A binder for this site on an outer-membrane lipoprotein carrier protein from Betaproteobacteria faced a mixed chemical problem. The strands, loops and helical residues there set greasy side chains right beside amides, acids and bases, so covering the oily patches risked burying a polar group without a partner.

The target sequence: MKLKFQILCICVAWLGHASLAFAQSNADAIESLRQFLLLTNSGRAQFTQVVSSPAKAGQTPRLKTSSGTFEFQKPQQFRFAYQKPFVQTIVADGQSLWLYDADLNQVTVRKQSQMLGQTPAALIASSGDLKALQAEFNLAADPDAEGLHWVRATPKQSDGAVQWLRVGLTAANAASQNVPVLSALEIVDGLGQTSRLNFQKFEVNVKLTSDTFQFKVPTGAQVIRP

The starting binder, a 114-residue nanobody: DVQLQESGGGLVQAGGSLRLSCAASGSTFRIHTMGWWRQAPGKEREFVARIFRGGDSQLADSVKGRFTISIDSAENTLALQMNRLKPEDTAVYYCFAWGIIEYWGQGTQVTVSS

Predicted starting complex, target first:
């Protein structure tokens, strides 16, 4: 009786070691996100973005590529500066969200609080901590992939704009000041269209000037407040 | 949730006209600009035209003077009037919208026979 329980416990321990490896990998993903949010108050990165639409059977997905720079500073400030193929800028100053199209010289201004879920990458990066993020999302670890720890976030209350998203983090190392680095973001909308961002040259806790998140309306630009 | 639905594609003889439409539905307040891209067989997707809600627009050089882009007064339907069509205009035409995230339609086929 006791030896059979010990053998069963050993088999459970072997399965438990495999489950602990998955659970430790899962705990590493959520812990990596927690550490990124806790230890990072500002950041700067380059990004590439690929938007992929669902394909009909037997067809390849259709892809659209763009690139630019991303900057954030807690609380609630971020900047996306798209540089290719078009110059487009998204700035959150903590109160307002500014959307600028350089070729059209046109600006749209919206209340930042009304745009919840509109910039999931920026909301994740500029959130105060894991609890603040968990107030808006259900978080779960996905399996490690692409050399990254993945956390899946599902909006608790959604208007259908975002079905779910995943955050990919690299492990902390000396080059990242011992902070896990936001490396990838994957967003799936209500129709199954995916947007994949890959971040490069991520610099944590950089000194950013206050001007970085103050959108200055360009000369001759029209401003629309919908 | 923003949904884009194209219509108006089809087969037309060279020199003819087509009008493409793109209906945007859902949370359209998220849209900053709308436009059209196209993809010919074996080619990369290329820009055609885009418009801001205030009416300012940009067209690719290859379609200037032949194509007109507009948004109706409700700002929920984008139109592309295509005149003097050439066989080189044969492509799948995709509606897109840009705001905080990008939205793409599934495309509509335009075929211009010589």
């Amino acid at each position: 009786m006791k030896l059979k329980f010990q053998i069963l416990c050993i088999c459970v321990a072997w399965l438990g070691h495999a489950s602990l490896a998955f659970a430790q990998s899962n705990a590493d993903a959520i812990e990596s996100l927690r550490q990124f949010l806790l230890l990072t108050n500002s950041g700067r990165a380059q990004f590439t973005q690929v938007v992929s639409s669902p394909a009909k059977a037997g067809q390849t997905p259709r892809l659209k590529t763009s690139s630019g720079t991303f900057e954030f500073q807690k609380p609630q400030q971020f900047r996306f500066a798209y540089q290719k193929p078009f110059v487009q800028t998204i700035v959150a100053d903590g109160q307002s969200l500014w959307l600028y199209d350089a070729d059209l010289n046109q600006v749209t201004v919206r209340k930042q609080s009304q745009m919840l879920g509109q910039t999931p990458a920026a909301l994740i990066a500029s959130s105060g901590d894991l609890k603040a993020l968990q107030a808006e999302f259900n978080l779960a670890a996905d399996p490690d992939a692409e050399g990254l720890h993945w956390v899946r976030a599902t909006p608790k209350q959604s208007d259908g704009a975002v079905q779910w998203l995943r955050v990919g983090l690299t492990a902390a190392n000396a080059a990242s000041q011992n902070v896990p680095v936001l490396s990838a973001l994957e967003i799936v909308d209500g129709l199954g269209q995916t947007s994949r961002l890959n971040f490069q040259k991520f610099e944590v806790n950089v000194k950013l000037t206050s001007d970085t998140f103050q959108f200055k309306v360009p000369t001759g630009a029209q401003v629309i407040r919908p | 949730d923003v949904q884009l639905q194209e219509s108006g594609g089809g087969l037309v003889q060279a020199g003819g006209s087509l009008r493409l439409s793109c209906a945007a539905s859902g949370s359209t307040f998220r849209i900053h600009t709308m436009g059209w891209w196209r993809q010919a067989p074996g080619k990369e997707r290329e820009f055609v035209a885009r418009i801001f809600r205030g009416g300012d627009s940009q067209l690719a050089d290859s379609v200037k003077g032949r194509f007109t882009i507009s948004i109706d007064s409700a700002e929920n339907t984008l139109a592309l009037q295509m005149n003097r069509l050439k066989p080189e205009d044969t492509a799948v035409y995709y509606c897109f919208a840009w705001g905080i995230i990008e939205y793409w339609g599934q495309g509509t086929q335009v075929t211009v026979s010589s």

Residues are numbered sequentially along each chain, not by an antibody scheme. All structures and binding outcomes here were computed, and none was measured. Each candidate was made from the running best, initially the starting design, and compared with it.

## Candidate 1: H32D

H32D appeared to impair predicted binding severely. The binder's His32, in CDR1, had rested against the target's Leu99, Gln106, Val107 and Thr108 and hydrogen-bonded to Thr108. The variant could not be placed reliably. Aspartate probably covered this partly greasy strand surface poorly, while bringing a charge that is costly to bury.

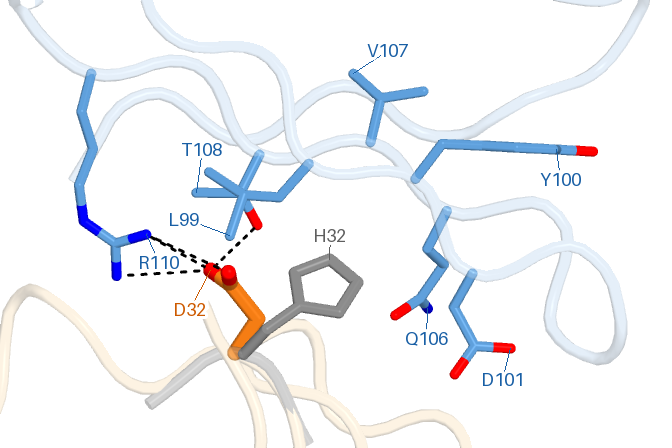
H32D near the target's Leu99, Gln106, Val107 and Thr108, with the old side chain gray, the new one orange and target residues blue. Here and below, any dashes link polar atoms that lie close in one sampled model; the text follows the consensus of the predictions, so the two can differ.

## Candidate 2: R30N, H32F, R53N

With R30N, H32F and R53N, the predicted association was strongly disfavored relative to the running best. In CDR1, Arg30 had hydrogen-bonded to the target's Gln118 and formed a salt bridge with Asp159, while His32 had a hydrogen bond that phenylalanine's ring cannot make. CDR2's Arg53 had no consistent partner. No dependable pose emerged, and the edits' effects could not be separated here.

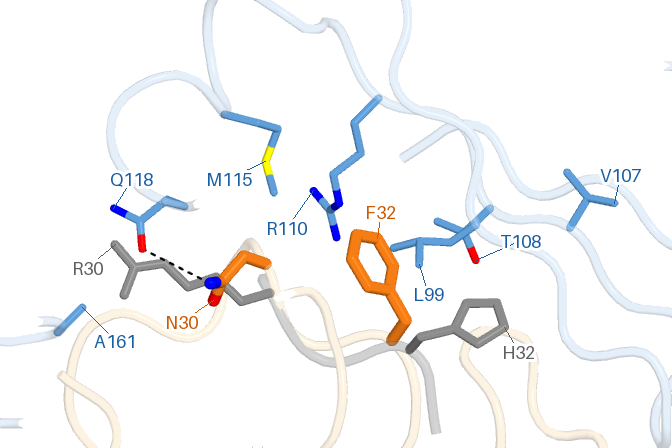
H32F and R30N beside the target's Leu99, Thr108, Met115 and Gln118.

## Candidate 3: R30N

Predicted binding after R30N alone deteriorated sharply, again without a trustworthy pose. Asparagine is shorter than arginine and neutral, so it likely gave up the reach to the target's Gln118 and the pairing with Asp159. This edit could have sufficed to sink the previous candidate.

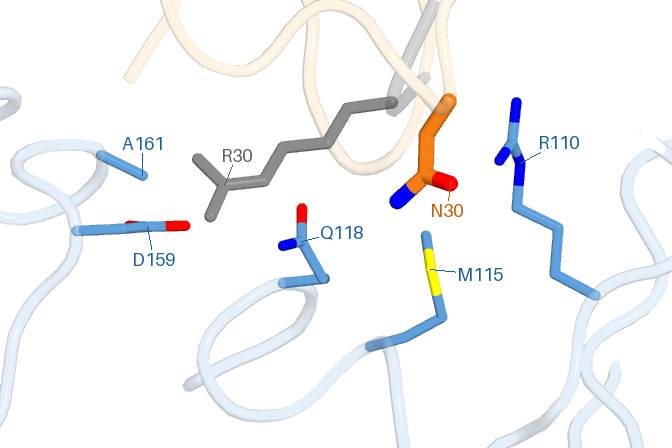
R30N, overlaid on the earlier pose, near the target's Gln118 and Asp159.

## Candidate 4: I31D, R50V, E102Q

I31D, R50V and E102Q together appeared to weaken modelled binding greatly. CDR1's Ile31 had only grazed the target's Arg110, but CDR2's Arg50 had formed salt bridges with Asp101 and Asp103, and CDR3's Glu102 with Lys64. The variant's position was uncertain. Removing those complementary charges was a plausible cause, though no edit was isolated.

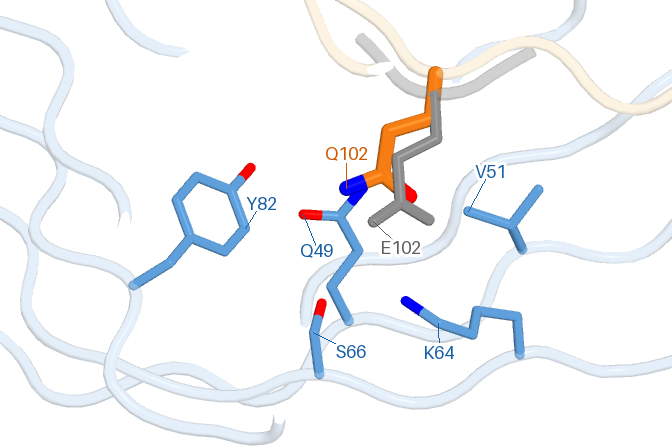
E102Q, overlaid on the earlier pose, near the target's Val51, Lys64 and Ser66.

## Candidate 5: I101T

For the binder carrying I101T, the computed association was on par with the running best. This CDR3 position just brushed the target's Gln118, whether isoleucine or threonine, suggesting that its polarity mattered little. The edit was not kept.

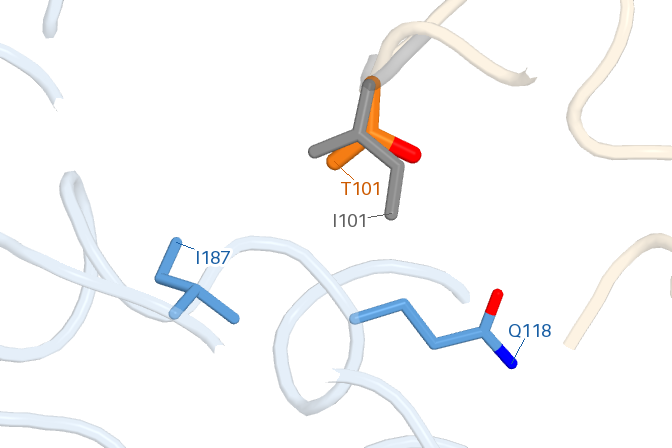
I101T with the target's Gln118 and Ile187.

## Candidate 6: S57M

Expected binding after S57M fell steeply, and the model found no reliable pose. The binder's Ser57 had made only glancing contact with the target's Leu104, which does not explain so large a loss. The longer methionine may have disturbed CDR2.

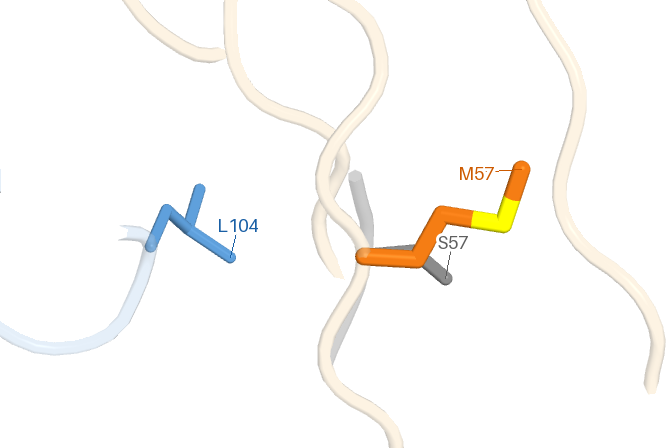
S57M, overlaid on the earlier pose, beside the target's Leu104.

## Candidate 7: R30L

R30L appeared to impair predicted binding, plainly but less severely than R30N, and its pose was also uncertain. Leucine offers a greasy surface but cannot replace arginine's polar bonds to the target's Gln118 and Asp159. Both replacements suggested that the position benefited from a long, positively charged side chain.

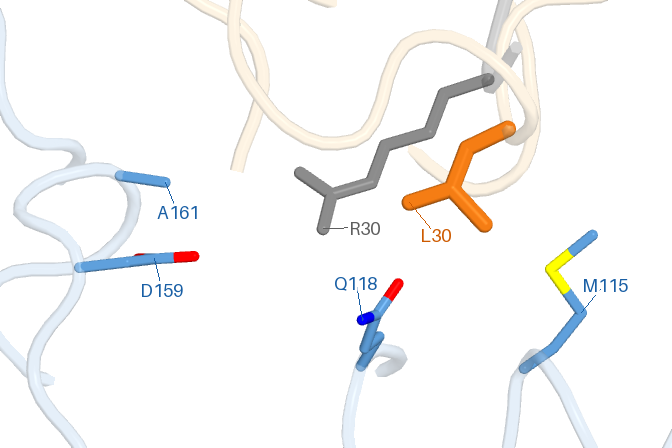
R30L near the target's Met115, Gln118 and Asp159.

## Candidate 8: D56V

With D56V, the predicted association was strongly favored over the running best. CDR2's Asp56 had hydrogen-bonded to the target's Gln106, whereas valine lay against both Gln106 and Leu104. A small hydrophobic group probably suited the leucine better, and it removed an acid from a loop facing the target's Asp101 and Asp103.

Elsewhere, the binder's His32 gained a hydrogen bond to the Gln106 backbone, Asp1 made a backbone bond with Asp159, and Glu102 settled against Lys64. Arg30 and Ile100 lost contact with the target's Gln118. This candidate became the running best.

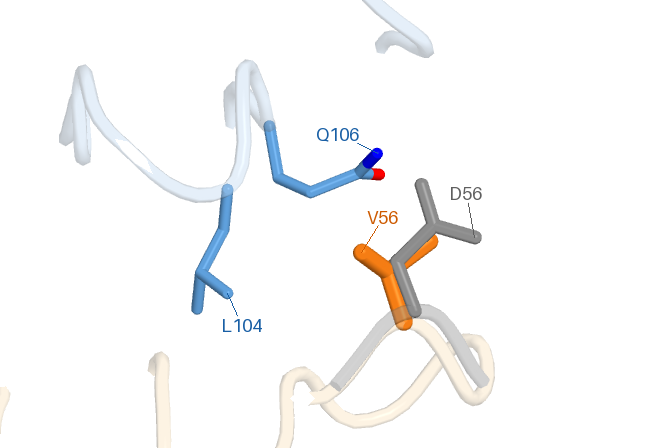
D56V beside the target's Leu104 and Gln106.

## Candidate 9: S27K, R50I, S57Y

Modelled binding after S27K, R50I and S57Y deteriorated greatly, leaving no credible pose. The binder's Ser27 and Ser57 had merely skimmed the target's Asp159 and Leu104, respectively. Arg50 had touched Phe86 and Leu104 and paired with Asp101 and Asp103. Isoleucine could not satisfy those acids, although either serine replacement might also have hurt.

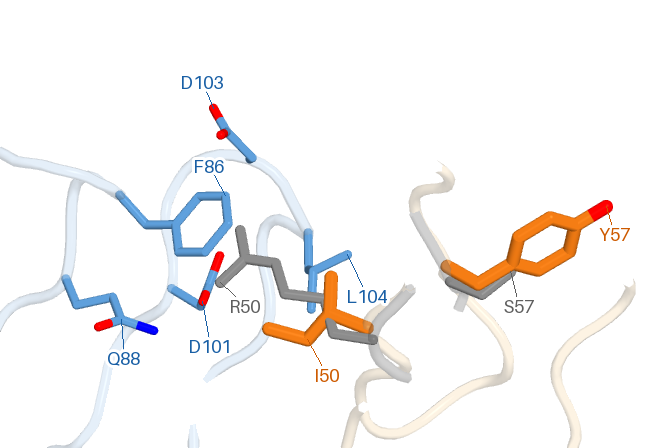
R50I and S57Y, overlaid on the earlier pose, near the target's Phe86, Asp101, Asp103 and Leu104.

## Candidate 10: I100W

I100W appeared to impair predicted binding substantially. CDR3's Ile100 had nestled against the target's Leu97, Met115 and Thr119. Tryptophan kept Leu97 and Thr119, hydrogen-bonded to the latter and reached Phe78 and Leu116, but lost Met115. The binder's Arg45 also gained a hydrogen bond to Ser53, while Glu102 lost its close fit against Lys64. These contacts do not readily explain the loss, though the bulky ring may have strained the fit.

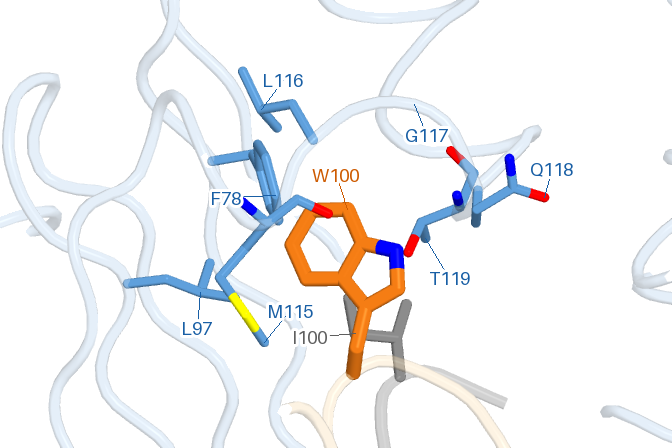
I100W among the target's Phe78, Leu97, Met115, Leu116 and Thr119.

## Candidate 11: R50K

For the binder carrying R50K, the computed association was favored over the running best. Lysine kept the salt bridges to the target's Asp101 and Asp103 and the contacts with Phe86 and Leu104. Both it and the binder's Gln58 now lay against Asp103, although Asp1 let go of Asp159 and Gly160. The compact ammonium group perhaps fitted this acidic spot better than arginine's broad tip. R50K joined D56V in the running best.

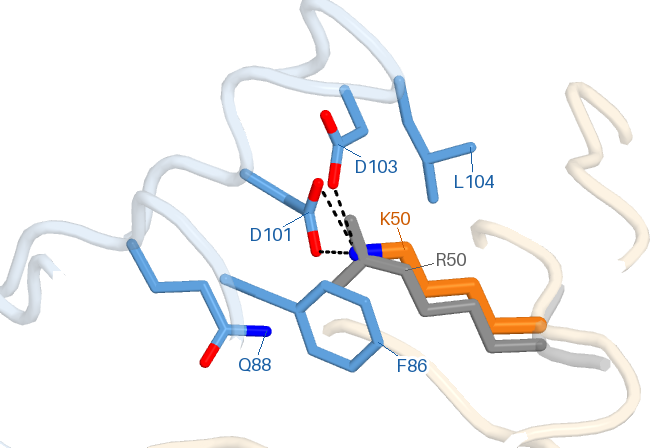
R50K near the target's Phe86, Asp101, Asp103 and Leu104.

## Candidate 12: F29N

Predicted binding after F29N dropped sharply, with no dependable placement. CDR1's Phe29 had leaned on the target's Arg110, Gln114 and Met115, with its backbone hydrogen-bonded to Arg110. An aromatic face suits both arginine and methionine, and a small amide was probably a poor substitute.

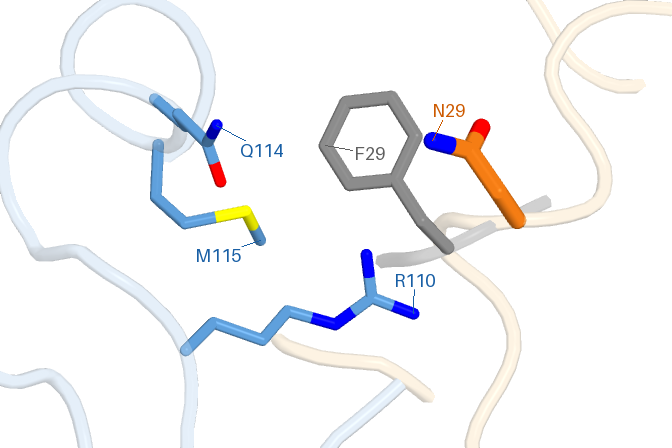
F29N beside the target's Arg110, Gln114 and Met115.

## Candidate 13: H32M

H32M appeared to weaken modelled binding severely, and the pose became uncertain. The binder's His32 had been hydrogen-bonding to the target's Thr108 and the Gln106 backbone while touching Leu99 and Val107. Methionine supplies bulk but no side-chain donor, suggesting that bulk alone was insufficient.

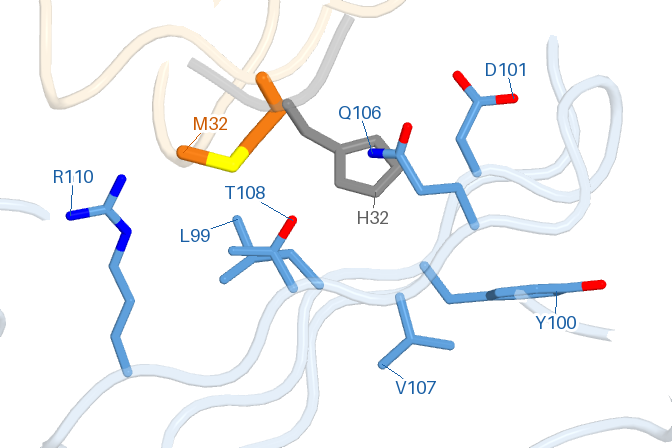
H32M near the target's Leu99, Gln106, Val107 and Thr108.

## Candidate 14: F52L, Q58K, W98H

With F52L, Q58K and W98H, the predicted association was heavily disfavored, and no reliable complex formed in the model. In CDR2, Phe52 had contacted the target's Gln106 and Ile224, and Gln58 had contacted Asp103. CDR3's Trp98 had covered Gln88, Ile90, Leu99 and Tyr100 and hydrogen-bonded to Gln88. Shrinking the large aromatics may have been costly, but the blame could not be assigned.

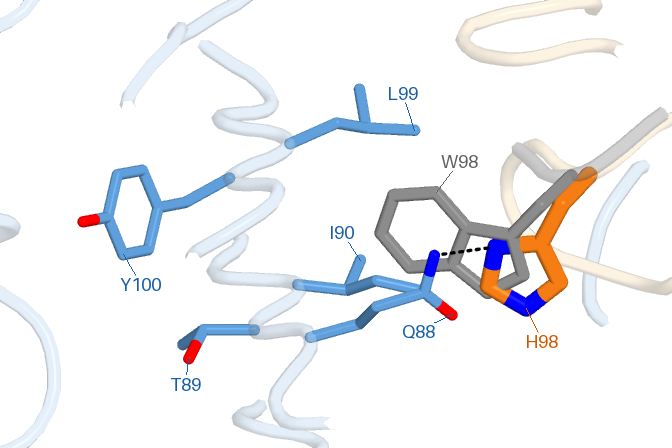
W98H beside the target's Gln88, Ile90, Leu99 and Tyr100.

## Candidate 15: W98T

Computed binding after W98T deteriorated greatly, again without a settled pose. Tryptophan's indole had offered a broad surface to the target's Ile90, Leu99 and Tyr100, plus a hydrogen bond to Gln88. Threonine was probably too small to do both jobs.

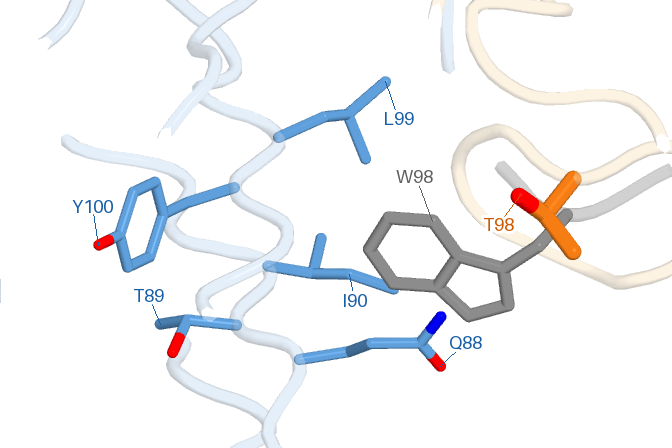
W98T, overlaid on the earlier pose, near the target's Gln88, Ile90, Leu99 and Tyr100.

## Candidate 16: H32N, K50R, V56N

H32N, K50R and V56N appeared to impair predicted binding badly. The binder's Asn32 touched the target's Thr108 and hydrogen-bonded to Arg110, but lost histidine's other contacts. Arg50 kept the salt bridges while losing Leu104, and Asn56 retained valine's neighbors and bonded to the Leu104 backbone.

The binder's Phe29 also lost its snug fit against Arg110 and Met115, and Arg53 approached the like-charged Arg110. A displaced CDR1 may have contributed, as may reversing the earlier lysine gain.

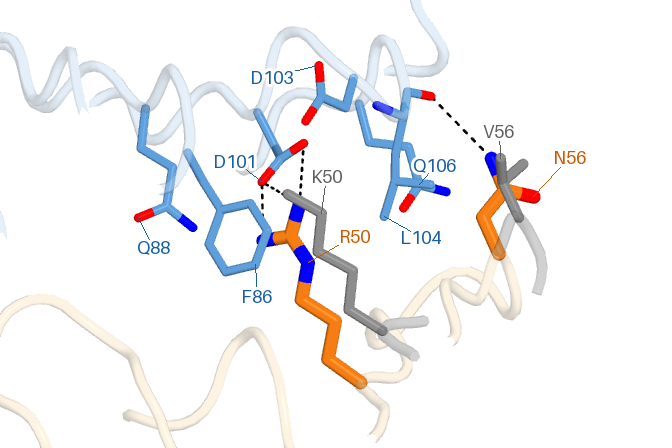
K50R and V56N near the target's Asp101, Asp103, Leu104 and Gln106.

## Candidate 17: F29G

For the binder carrying F29G, the modelled association was strongly disfavored, and its pose was unreliable. Glycine removed the ring that had covered the target's Arg110, Gln114 and Met115, and may have loosened CDR1. As with asparagine, keeping the backbone atoms was apparently not enough.

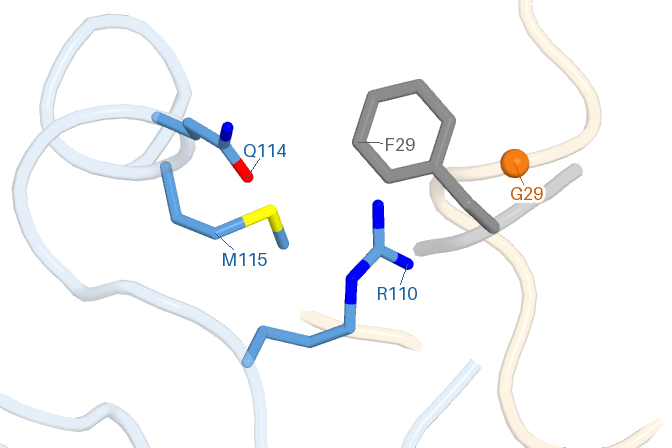
F29G beside the target's Arg110, Gln114 and Met115.

## Candidate 18: G54N, Q58K, I100V

Predicted binding after G54N, Q58K and I100V improved. In CDR2, Gly54 had lacked a consistent partner, whereas asparagine hydrogen-bonded to the target's Gln106 and Gln222. Lys58 added a salt bridge to the existing Asp103 contact. CDR3's Val100 kept Met115 and Thr119 and traded Leu97 for Gln118. The binder's Lys50 lost Phe86, and Val56 lost Gln106.

The new polar pairings plausibly helped, though no edit could claim the credit alone. All were kept, including the Q58K that had been part of candidate 14.

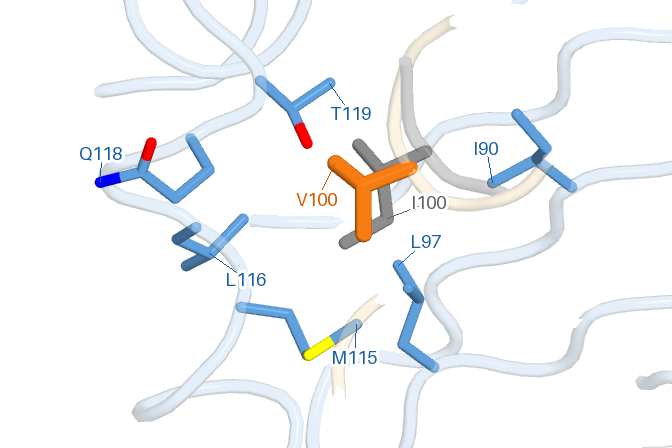
I100V among the target's Leu97, Met115, Gln118 and Thr119.

## What the predictions favor

Candidate 18 was the best overall, carrying R50K, G54N, D56V, Q58K and I100V. Its interface was confidently modelled, and its predicted binding was far better than the starting design's.

The final sequence: DVQLQESGGGLVQAGGSLRLSCAASGSTFRIHTMGWWRQAPGKEREFVAKIFRNGVSKLADSVKGRFTISIDSAENTLALQMNRLKPEDTAVYYCFAWGVIEYWGQGTQVTVSS

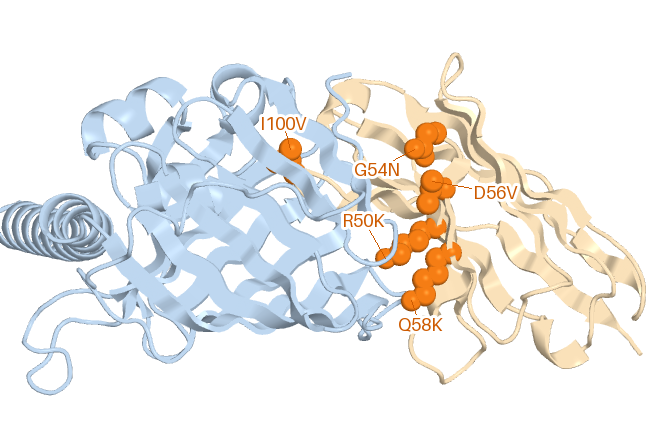
The final complex, with the target pale blue, the binder pale orange and side chains that differ from the start as orange spheres.

In CDR1, the predictions favored an aromatic at 29 against the target's Arg110 and Met115, and arginine at 30 near Met115 and Gln118. At 32 they favored histidine, which both covered the strands and hydrogen-bonded to them.

In CDR2, they favored positive charge at 50, preferably lysine, facing the target's Asp101 and Asp103, and a small hydrophobe at 56 against Leu104. Asn54 and Lys58 found complementary partners, but were supported only as part of a combination.

In CDR3, they favored tryptophan at 98 and a modest aliphatic at 100, while 101 tolerated threonine. The binder's Glu102 paired with the target's Lys64, and framework Trp37, Phe47 and Trp104 supplied further surface, though none of these was tested alone.

The predictions argued against shrinking the aromatics at 29 and 98, replacing His32, neutralizing Arg30, or adding bulk at 57 or 100, even when the larger side chain reached new neighbors.